# Fitting a minibinder to a clostridial DNA helicase

The surface this binder covers is built from two helices and the edge of a neighboring sheet. Hydrophobic side chains lie exposed along the helices, with lysines, an arginine and acidic residues around them. It belongs to a DNA helicase from Clostridia, and the sequence here may represent a single domain.

Target sequence: MPKILRTDKFVEEFLHLDSKEKKQVIKTLQLLESNPRHPSLQVHRIKGTALWEAYANKDIRVIYEQTGDTLLLLVCGHHDLLKRY

The starting design is a 66-residue helical minibinder: DEVDSLKDILFEFFYDYGMSTKELIELLEELGYKSKSKAKKLEDIKSISNKEEAKKLFKELLKEIA

Predicted complex (target, then binder):
Amino acid sequence: MPKILRTDKFVEEFLHLDSKEKKQVIKTLQLLESNPRHPSLQVHRIKGTALWEAYANKDIRVIYEQTGDTLLLLVCGHHDLLKRY
Amino acid sequence: DEVDSLKDILFEFFYDYGMSTKELIELLEELGYKSKSKAKKLEDIKSISNKEEAKKLFKELLKEIA
């Protein structure tokens, strides 16, 4: 089971989401912690980086680093706003 | 329970970043913790000045809510 940590930037982005979006991201984090291979997460590596992306829904993404059994949550938010990733 | 990082993150939203008790309860319910009846205890926890004690009590409260 992975250990999940977060950056201050992740917290800032999460707290700006609306109530429904927060719930979707929290559920995504629960799945990442309990079953990171769950198909609904659609986890994939961002090409050319060491970063991973999981879907909270069709619009909301969670971006993280993985080191051993630790996932460091970097940012979350709407896909269009995360374009630099 | 000591590997449940998500509980630590939710505690920090509540205690450090000032998330309201109502919003915390909604997120806990999404995770399967039916915590609406515990709103008073959560407010009491938020008022504890020693963060480590507050965190311990928060996790103990969540264990009671199976």
């Amino acid at each position: 089971m992975p250990k999940i940590l977060r950056t201050d930037k992740f917290v800032e982005e999460f707290l700006h989401l609306d109530s429904k979006e927060k719930k979707q991201v929290i559920k995504t984090l629960q799945l990442l912690e309990s079953n990171p291979r769950h198909p609904s997460l659609q986890v994939h590596r961002i090409k050319g980086t060491a970063l991973w992306e999981a879907y909270a829904n069709k619009d909301i993404r969670v971006i993280y680093e993985q080191t051993g059994d630790t996932l460091l949550l970097l940012v979350c938010g709407h896909h269009d706003l995360l374009k630099r990733y | 329970d000591e590997v449940d990082s998500l509980k630590d993150i939710l505690f920090e939203f509540f205690y450090d970043y000032g998330m309201s008790t109502k919003e915390l309860i909604e997120l806990l319910e999404e995770l399967g913790y039916k915590s609406k009846s515990k709103a008073k205890k959560l407010e009491d926890i938020k008022s504890i000045s020693n963060k480590e004690e507050a965190k311990k009590l928060f996790k103990e409260l969540l264990k009671e809510i199976a």

Every structure and binding outcome below is computed, and none is measured. At each step, a script makes several mutations in the working design, meaning the best binder so far.

## Step 1: Val3Phe + Asp4Asn + Leu6His + Leu31Ser

Binder Leu6 rests against target Leu29 and Gln30, its backbone hydrogen-bonding to Glu33. Binder Leu31 meets target Ile26 and Gln30, while the binder's Val3 and Asp4 make little contact. How do these mutations affect affinity?

Prediction: Affinity falls sharply.

The new Asn4 and His6 hydrogen-bond to target Glu33, but His6 loses target Leu29 and Ser31 loses target Ile26. Polar bonds apparently compensate poorly for lost hydrophobic packing.

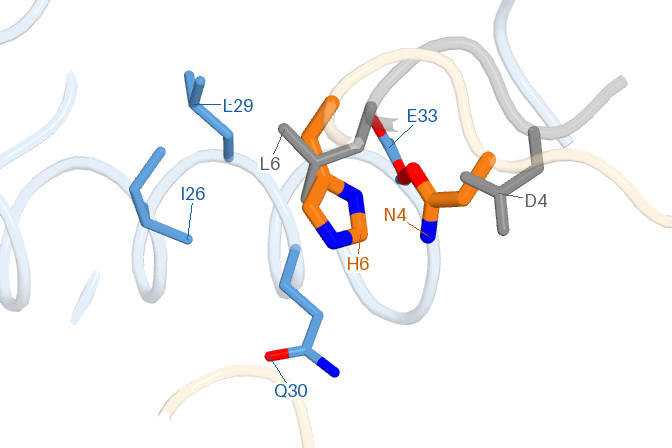
Leu6His + Asp4Asn near target Leu29, Gln30 and Glu33, with old side chains gray, new ones orange and target residues blue. These views use one predicted model apiece and draw its polar contacts as dashes; the discussion ignores those that don't recur across predictions.

## Step 2: Leu6Ala + Leu27Phe

Binder Leu6 covers target Leu29, and binder Leu27 nestles among target Phe14, Lys22, Lys23 and Ile26. True or false: this variant binds less tightly than the working design?

Prediction: True, far less tightly.

No reliable bound arrangement emerges. Alanine may leave a gap, or phenylalanine may crowd its site.

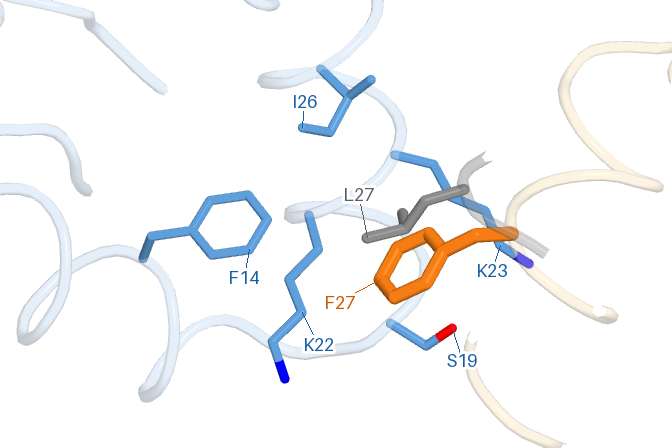
Leu27Phe beside target Phe14, Lys22, Lys23 and Ile26.

## Step 3: Glu30Ala + Leu31Ile

On the binder's second helix, Glu30 lies against target Lys23, and Leu31 against target Ile26 and Gln30. Is this pair a help, a hindrance or neither?

Prediction: A help. Both mutations join the working design.

Ala30 keeps the lysine contact. Ile31 retains its partners, adds target Lys27 and forms a backbone hydrogen bond to target Gln30, while binder Leu10 now reaches target Ile26. Isoleucine's branching may fit better, though either mutation could be responsible.

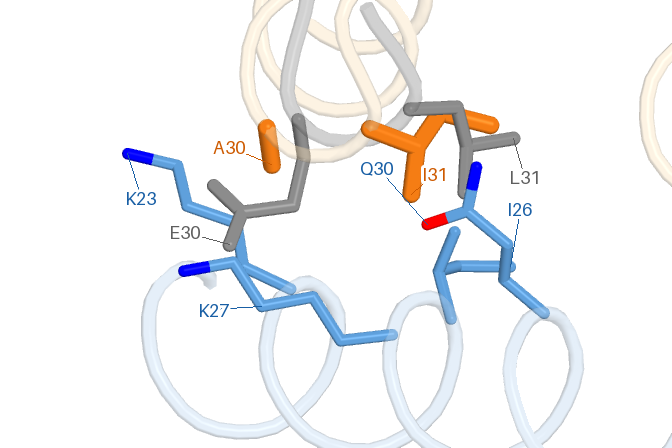
Glu30Ala + Leu31Ile with target Lys23, Ile26, Lys27 and Gln30.

## Step 4: Val3Ala + Ser5Thr + Ile9Arg + Tyr17Ser

In the binder, Val3 grazes target Lys3, Ser5 hydrogen-bonds to target Ile4 and Glu33, Ile9 leans on target Arg6, and Tyr17 covers target Val11 and Leu15. Does binding get worse or better?

Prediction: Much worse, most likely.

The binder cannot be placed with confidence. Arg9 may repel target Arg6, and serine is probably too small to replace tyrosine's ring.

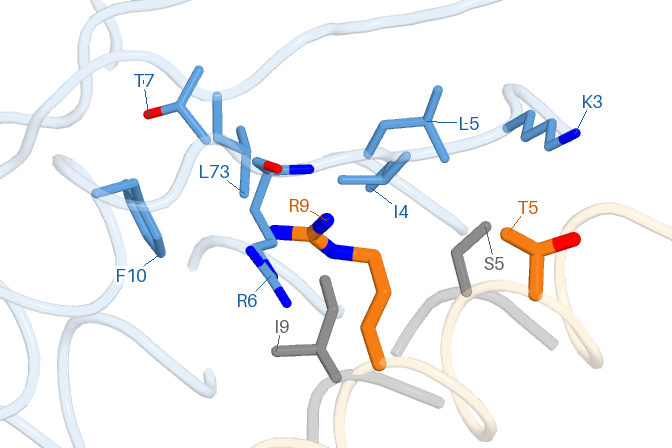
Ile9Arg + Ser5Thr, overlaid on the earlier pose, near target Ile4, Leu5 and Arg6.

## Step 5: Glu26Arg + Ile31Lys

Binder Glu26 hydrogen-bonds to target Ser19, and binder Ile31 sits against target Ile26, Lys27 and Gln30. What happens to affinity?

Prediction: It drops steeply.

The modelled complex is uncertain. Both mutations bring positive charge toward a lysine-rich target helix, so repulsion is plausible, as is lost hydrophobic packing.

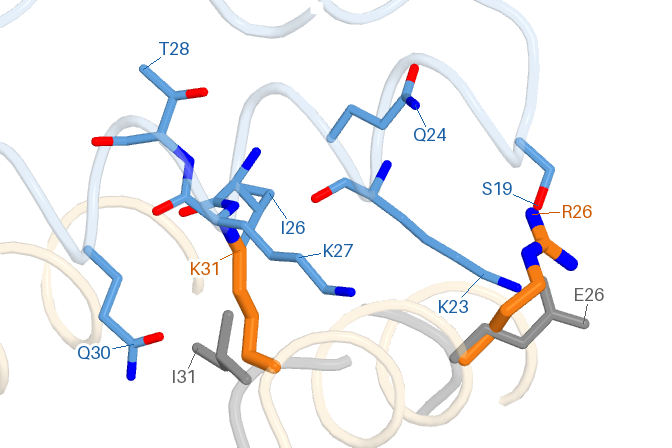
Glu26Arg + Ile31Lys, overlaid on the earlier pose, near target Ser19, Lys23, Ile26 and Lys27.

## Step 6: Leu27Asp + Lys56Arg

Binder Leu27 contacts target Phe14, Lys22, Lys23 and Ile26, whereas binder Lys56 has no stable target partner. Is it true that these mutations loosen binding?

Prediction: True, by a wide margin.

Of those partners, Asp27 keeps only Ile26, and Arg56 gains none. Nearby lysines might seem to invite an acid, but their long hydrocarbon stems probably suit leucine better.

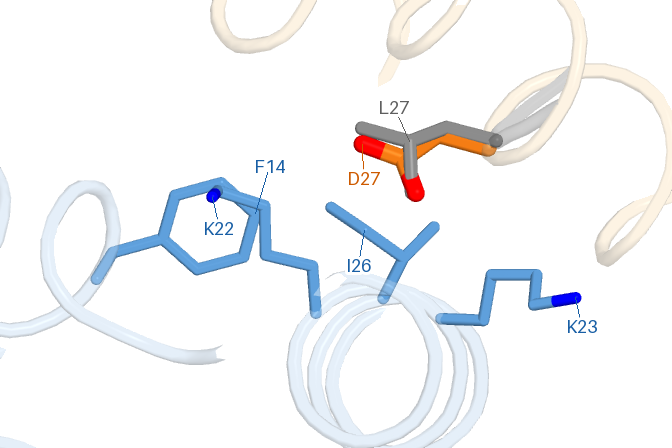
Leu27Asp with target Phe14, Lys22, Lys23 and Ile26.

## Step 7: Asp4Tyr + Ser37Tyr

Both positions lie in binder loops. Asp4 only brushes target Glu33, and Ser37 makes no lasting contact. What is the verdict: help, hindrance or neither?

Prediction: A help. Both tyrosines are carried forward.

Tyr4 lies against target Lys3 and Leu5 and forms a backbone-to-backbone hydrogen bond with target Ile4. Tyr37 remains unengaged. Better coverage of the target's strand is the likely explanation, although neither mutation is tested alone.

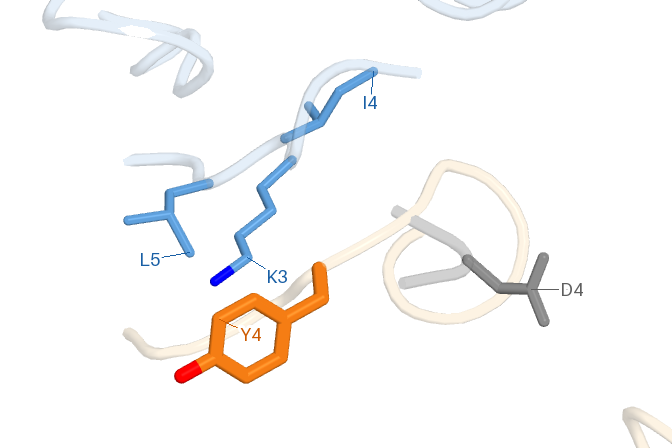
Asp4Tyr beside target Lys3, Ile4 and Leu5, with the old binder overlaid on the new pose.

## Step 8: Ser5Ile + Leu10Met

Binder Ser5 now just skims target Ile4 and Glu33, while binder Leu10 touches target Ile26. Is binding better or worse after these mutations?

Prediction: Probably far worse.

The binder shifts, and neither new residue holds a target contact. Its Tyr4 also loses target Lys3. A bulky, branched residue at position 5 may disturb the loop, or methionine may fit less snugly than leucine.

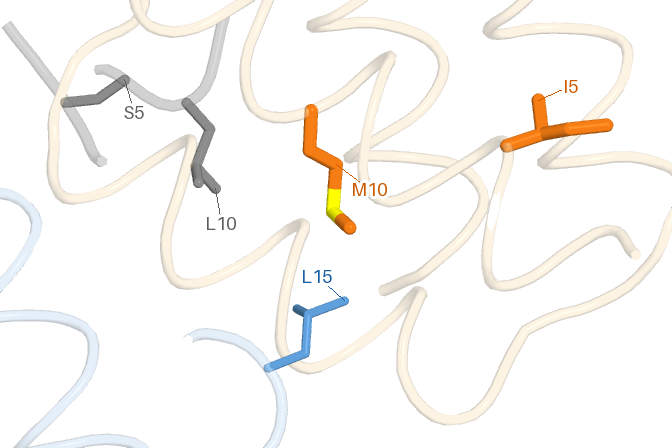
Ser5Ile + Leu10Met and target Leu15, with the old binder overlaid on the new pose.

## Step 9: Leu6His + Met19Ile + Glu23Gln + Ala30Trp

In the binder, Leu6 covers target Ile26, Leu29 and Gln30, and Met19 grazes target Phe14 and Leu15. Glu23 forms a salt bridge with target Lys22, and Ala30 meets target Lys23. How does affinity respond?

Prediction: It decreases greatly.

No dependable pose is found. Lost leucine packing, a neutralized salt bridge and tryptophan's bulk could each contribute.

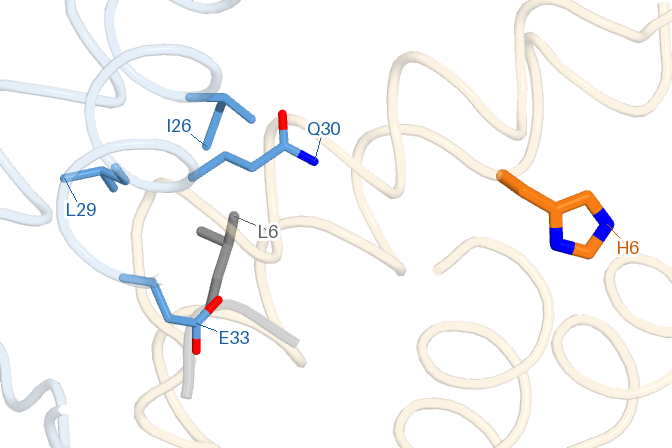
Leu6His, overlaid on the earlier pose, near target Ile26, Leu29, Gln30 and Glu33.

## Step 10: Ser5Gly + Asp8Tyr + Thr21Ala + Glu43Asp

Binder Ser5 lightly touches target Ile4 and Glu33, and the other three residues have no consistent target contact. True or false: this variant binds less tightly?

Prediction: False, it binds more tightly. All four mutations enter the working design.

Gly5 makes a backbone hydrogen bond to the backbone of target Ile4, and binder Leu27 picks up target Phe14. Glycine's flexibility may let the loop settle against the strand. The other new residues stay off the target, but could help indirectly.

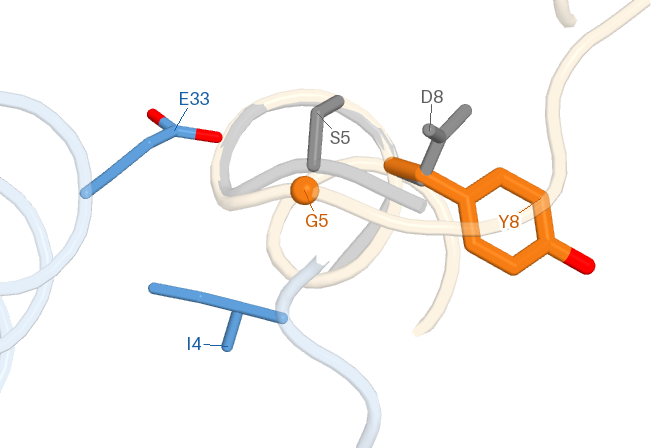
Ser5Gly + Asp8Tyr with target Ile4 and Glu33.

## Step 11: Leu10Phe + Glu12Leu + Glu26Ala + Ala30Glu

On the binder, Leu10 touches target Ile26, and Glu12 forms a salt bridge with target Arg6. Glu26 skims target Ser19 and Lys23, and Ala30 rests on that lysine. Do these mutations help, hinder or do neither?

Prediction: They hinder, severely.

The binder adopts a different pose. Phe10 loses contact, Leu12 touches target Ile4 and Arg6 without a salt bridge, and Glu30 pairs with target Lys22. That new pairing apparently cannot offset the disruption.

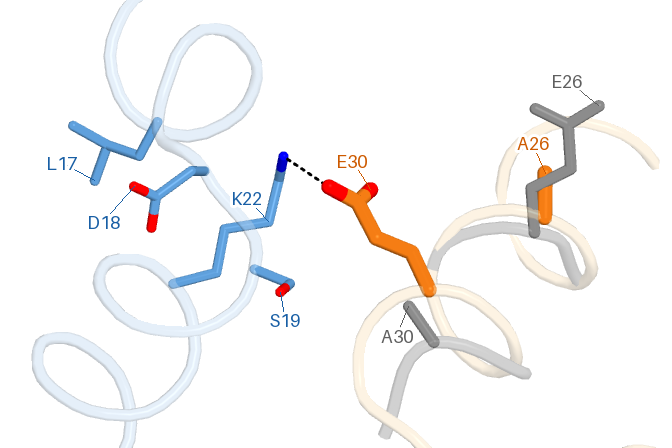
Ala30Glu + Glu26Ala near target Ser19 and Lys22, with the old binder overlaid on the new pose.

## Step 12: Tyr4Phe + Glu12Pro + Tyr17Gln + Leu27Lys

These binder residues span the interface: Tyr4 at target Lys3 and Leu5, Glu12 at target Arg6, Tyr17 at target Val11 and Leu15, and Leu27 at the site around target Phe14. Does binding improve or worsen?

Prediction: Most likely it worsens greatly.

The binder's placement is unresolved. Proline could distort its first helix, and Lys27 would put positive charge into a hydrophobic site flanked by lysines.

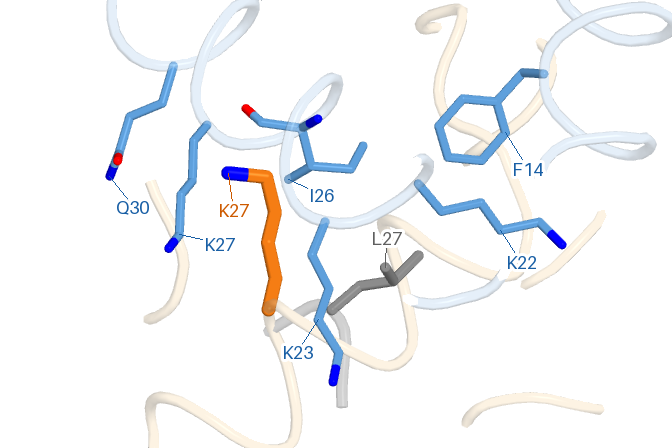
Leu27Lys, overlaid on the earlier pose, near target Phe14, Lys22, Lys23 and Ile26.

## Step 13: Leu6Phe + Leu10Val + Glu23Asp + Ala30Glu

Binder Leu6 and Leu10 share target Ile26, while binder Glu23 and Ala30 meet target Lys22 and Lys23, respectively. What is the effect on affinity?

Prediction: A large decrease.

Val10 keeps target Ile26, but Phe6 loses it. Asp23 drops the salt bridge to target Lys22, perhaps because it is too short. Glu30 forms one with target Lys27, which seems insufficient compensation.

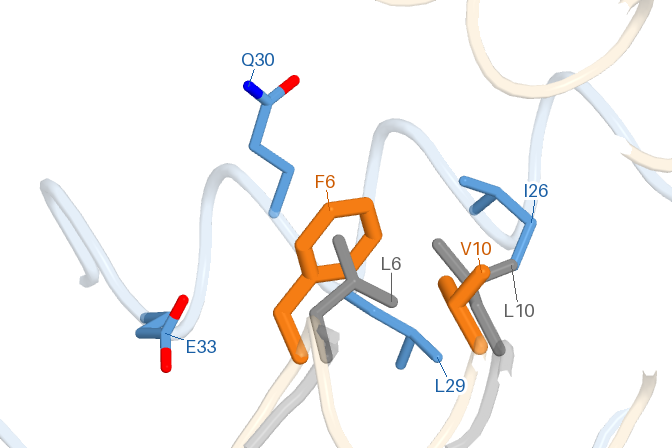
Leu6Phe + Leu10Val with target Ile26, Leu29, Gln30 and Glu33.

## Step 14: Leu10Phe + Phe13Met + Tyr17Phe + Glu23Lys

Binder Phe13 and Tyr17 together cover target Val11, Phe14 and Leu15. Its Leu10 meets target Ile26, and its Glu23 pairs with target Lys22. Is it true that this variant binds more weakly?

Prediction: True, much more weakly.

There is no trustworthy pose to inspect. Charge reversal opposite target Lys22 is one suspect, and reshaped packing along the binder's first helix is another.

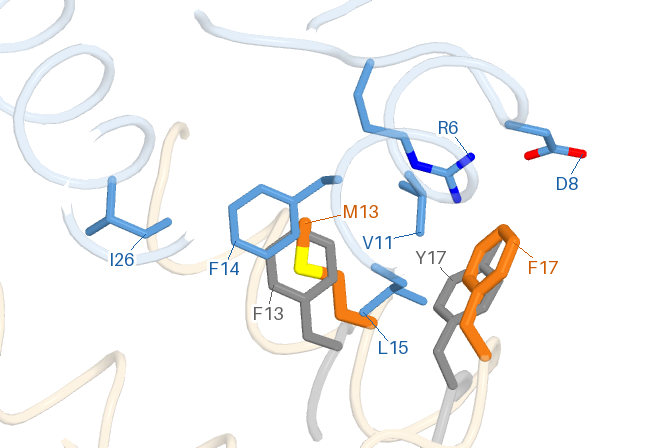
Phe13Met + Tyr17Phe near target Asp8, Val11, Phe14 and Leu15.

## Step 15: Tyr4Phe + Leu6His + Ala30Trp + Ile31His

Binder Leu6 and Ile31 both contact target Ile26 and Gln30. Its Tyr4 lies on target Lys3 and Leu5, and its Ala30 on target Lys23. Help, hindrance or neither?

Prediction: A major hindrance.

The binder finds no convincing position. Every variant containing His6 fares poorly, suggesting that this site disfavors a polar ring, though other mutations always accompany it.

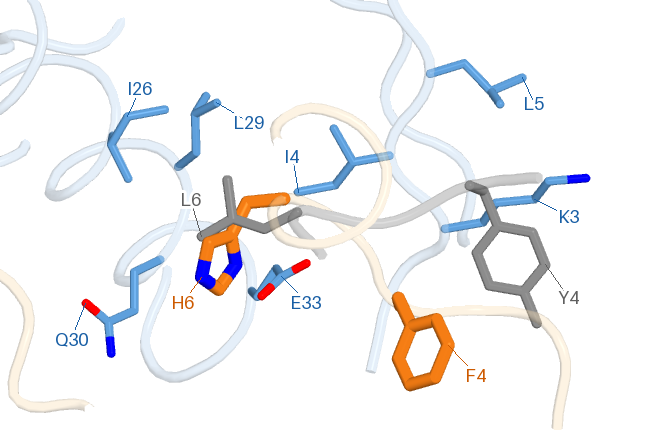
Leu6His + Tyr4Phe near target Lys3, Leu5, Ile26 and Leu29.

## Step 16: Leu10Phe + Met19Leu + Ala30Met + Ile31Leu

In the binder, Leu10 touches target Ile26, Met19 brushes target Phe14 and Leu15, Ala30 meets target Lys23, and Ile31 spans target Ile26, Lys27 and Gln30. Do these hydrophobic swaps make binding worse or better?

Prediction: Far worse, most likely.

Phe10 and Met30 both touch target Ile26, but Leu31 retains only target Gln30. The binder also loses its salt bridge to target Lys22 and its backbone bond to target Ile4. The altered shapes may nudge it out of alignment.

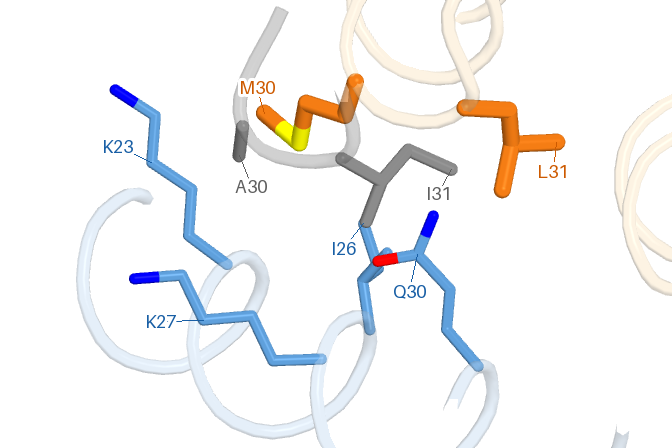
Ala30Met + Ile31Leu with target Lys23, Ile26, Lys27 and Gln30.

## Step 17: Leu6Phe + Phe13Trp + Glu23His + Leu27Phe

Binder Leu6 and Leu27 both press against target Ile26. Its Phe13 covers target Val11 and Phe14, and its Glu23 pairs with target Lys22. How does affinity change?

Prediction: It falls substantially.

The bound arrangement is uncertain. Larger aromatic side chains may overfill the interface, while histidine gives up glutamate's negative charge.

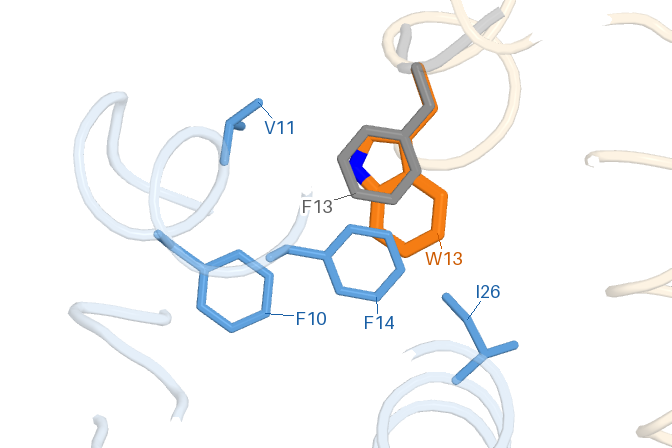
Phe13Trp, overlaid on the earlier pose, near target Phe10, Val11, Phe14 and Ile26.

## What this target wants from a binder

The best design comes from step 10 and is predicted to bind far better than the start. It carries Asp4Tyr + Ser5Gly + Asp8Tyr + Thr21Ala + Glu30Ala + Leu31Ile + Ser37Tyr + Glu43Asp.

Final sequence: DEVYGLKYILFEFFYDYGMSAKELIELLEAIGYKSKYKAKKLDDIKSISNKEEAKKLFKELLKEIA

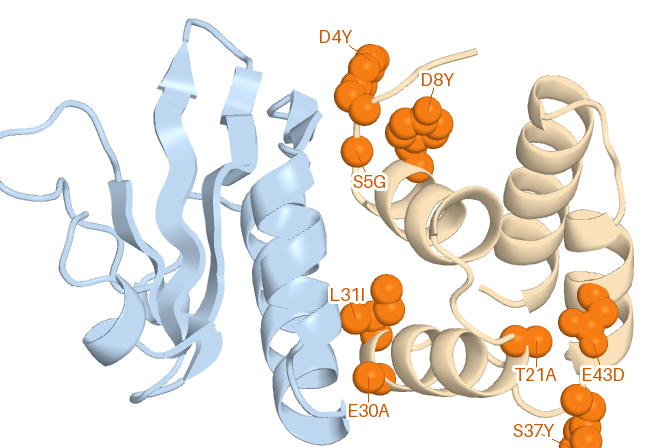
The final complex, with the target pale blue, the binder pale orange and side chains that differ from the start as orange spheres.

Because the mutations come in groups, preferences at single positions are inferences. The predictions favor medium-sized aliphatic residues around target Ile26, supplied by binder Leu6, Leu10, Leu27 and Ile31, with a small Ala30 alongside. Aromatic rings at binder Phe13 and Tyr17 cover target Val11, Phe14 and Leu15.

At the edges, the predictions favor glutamates at binder positions 12 and 23, facing target Arg6 and Lys22. Along the target's strand, they favor binder Tyr4 for packing and a flexible Gly5 for backbone hydrogen bonding.

They argue against polar or charged replacements in the hydrophobic center, larger aromatics in place of its leucines, and positive charge facing the target's lysines and arginine. A new hydrogen bond or salt bridge appears to be a poor trade when it costs close hydrophobic packing.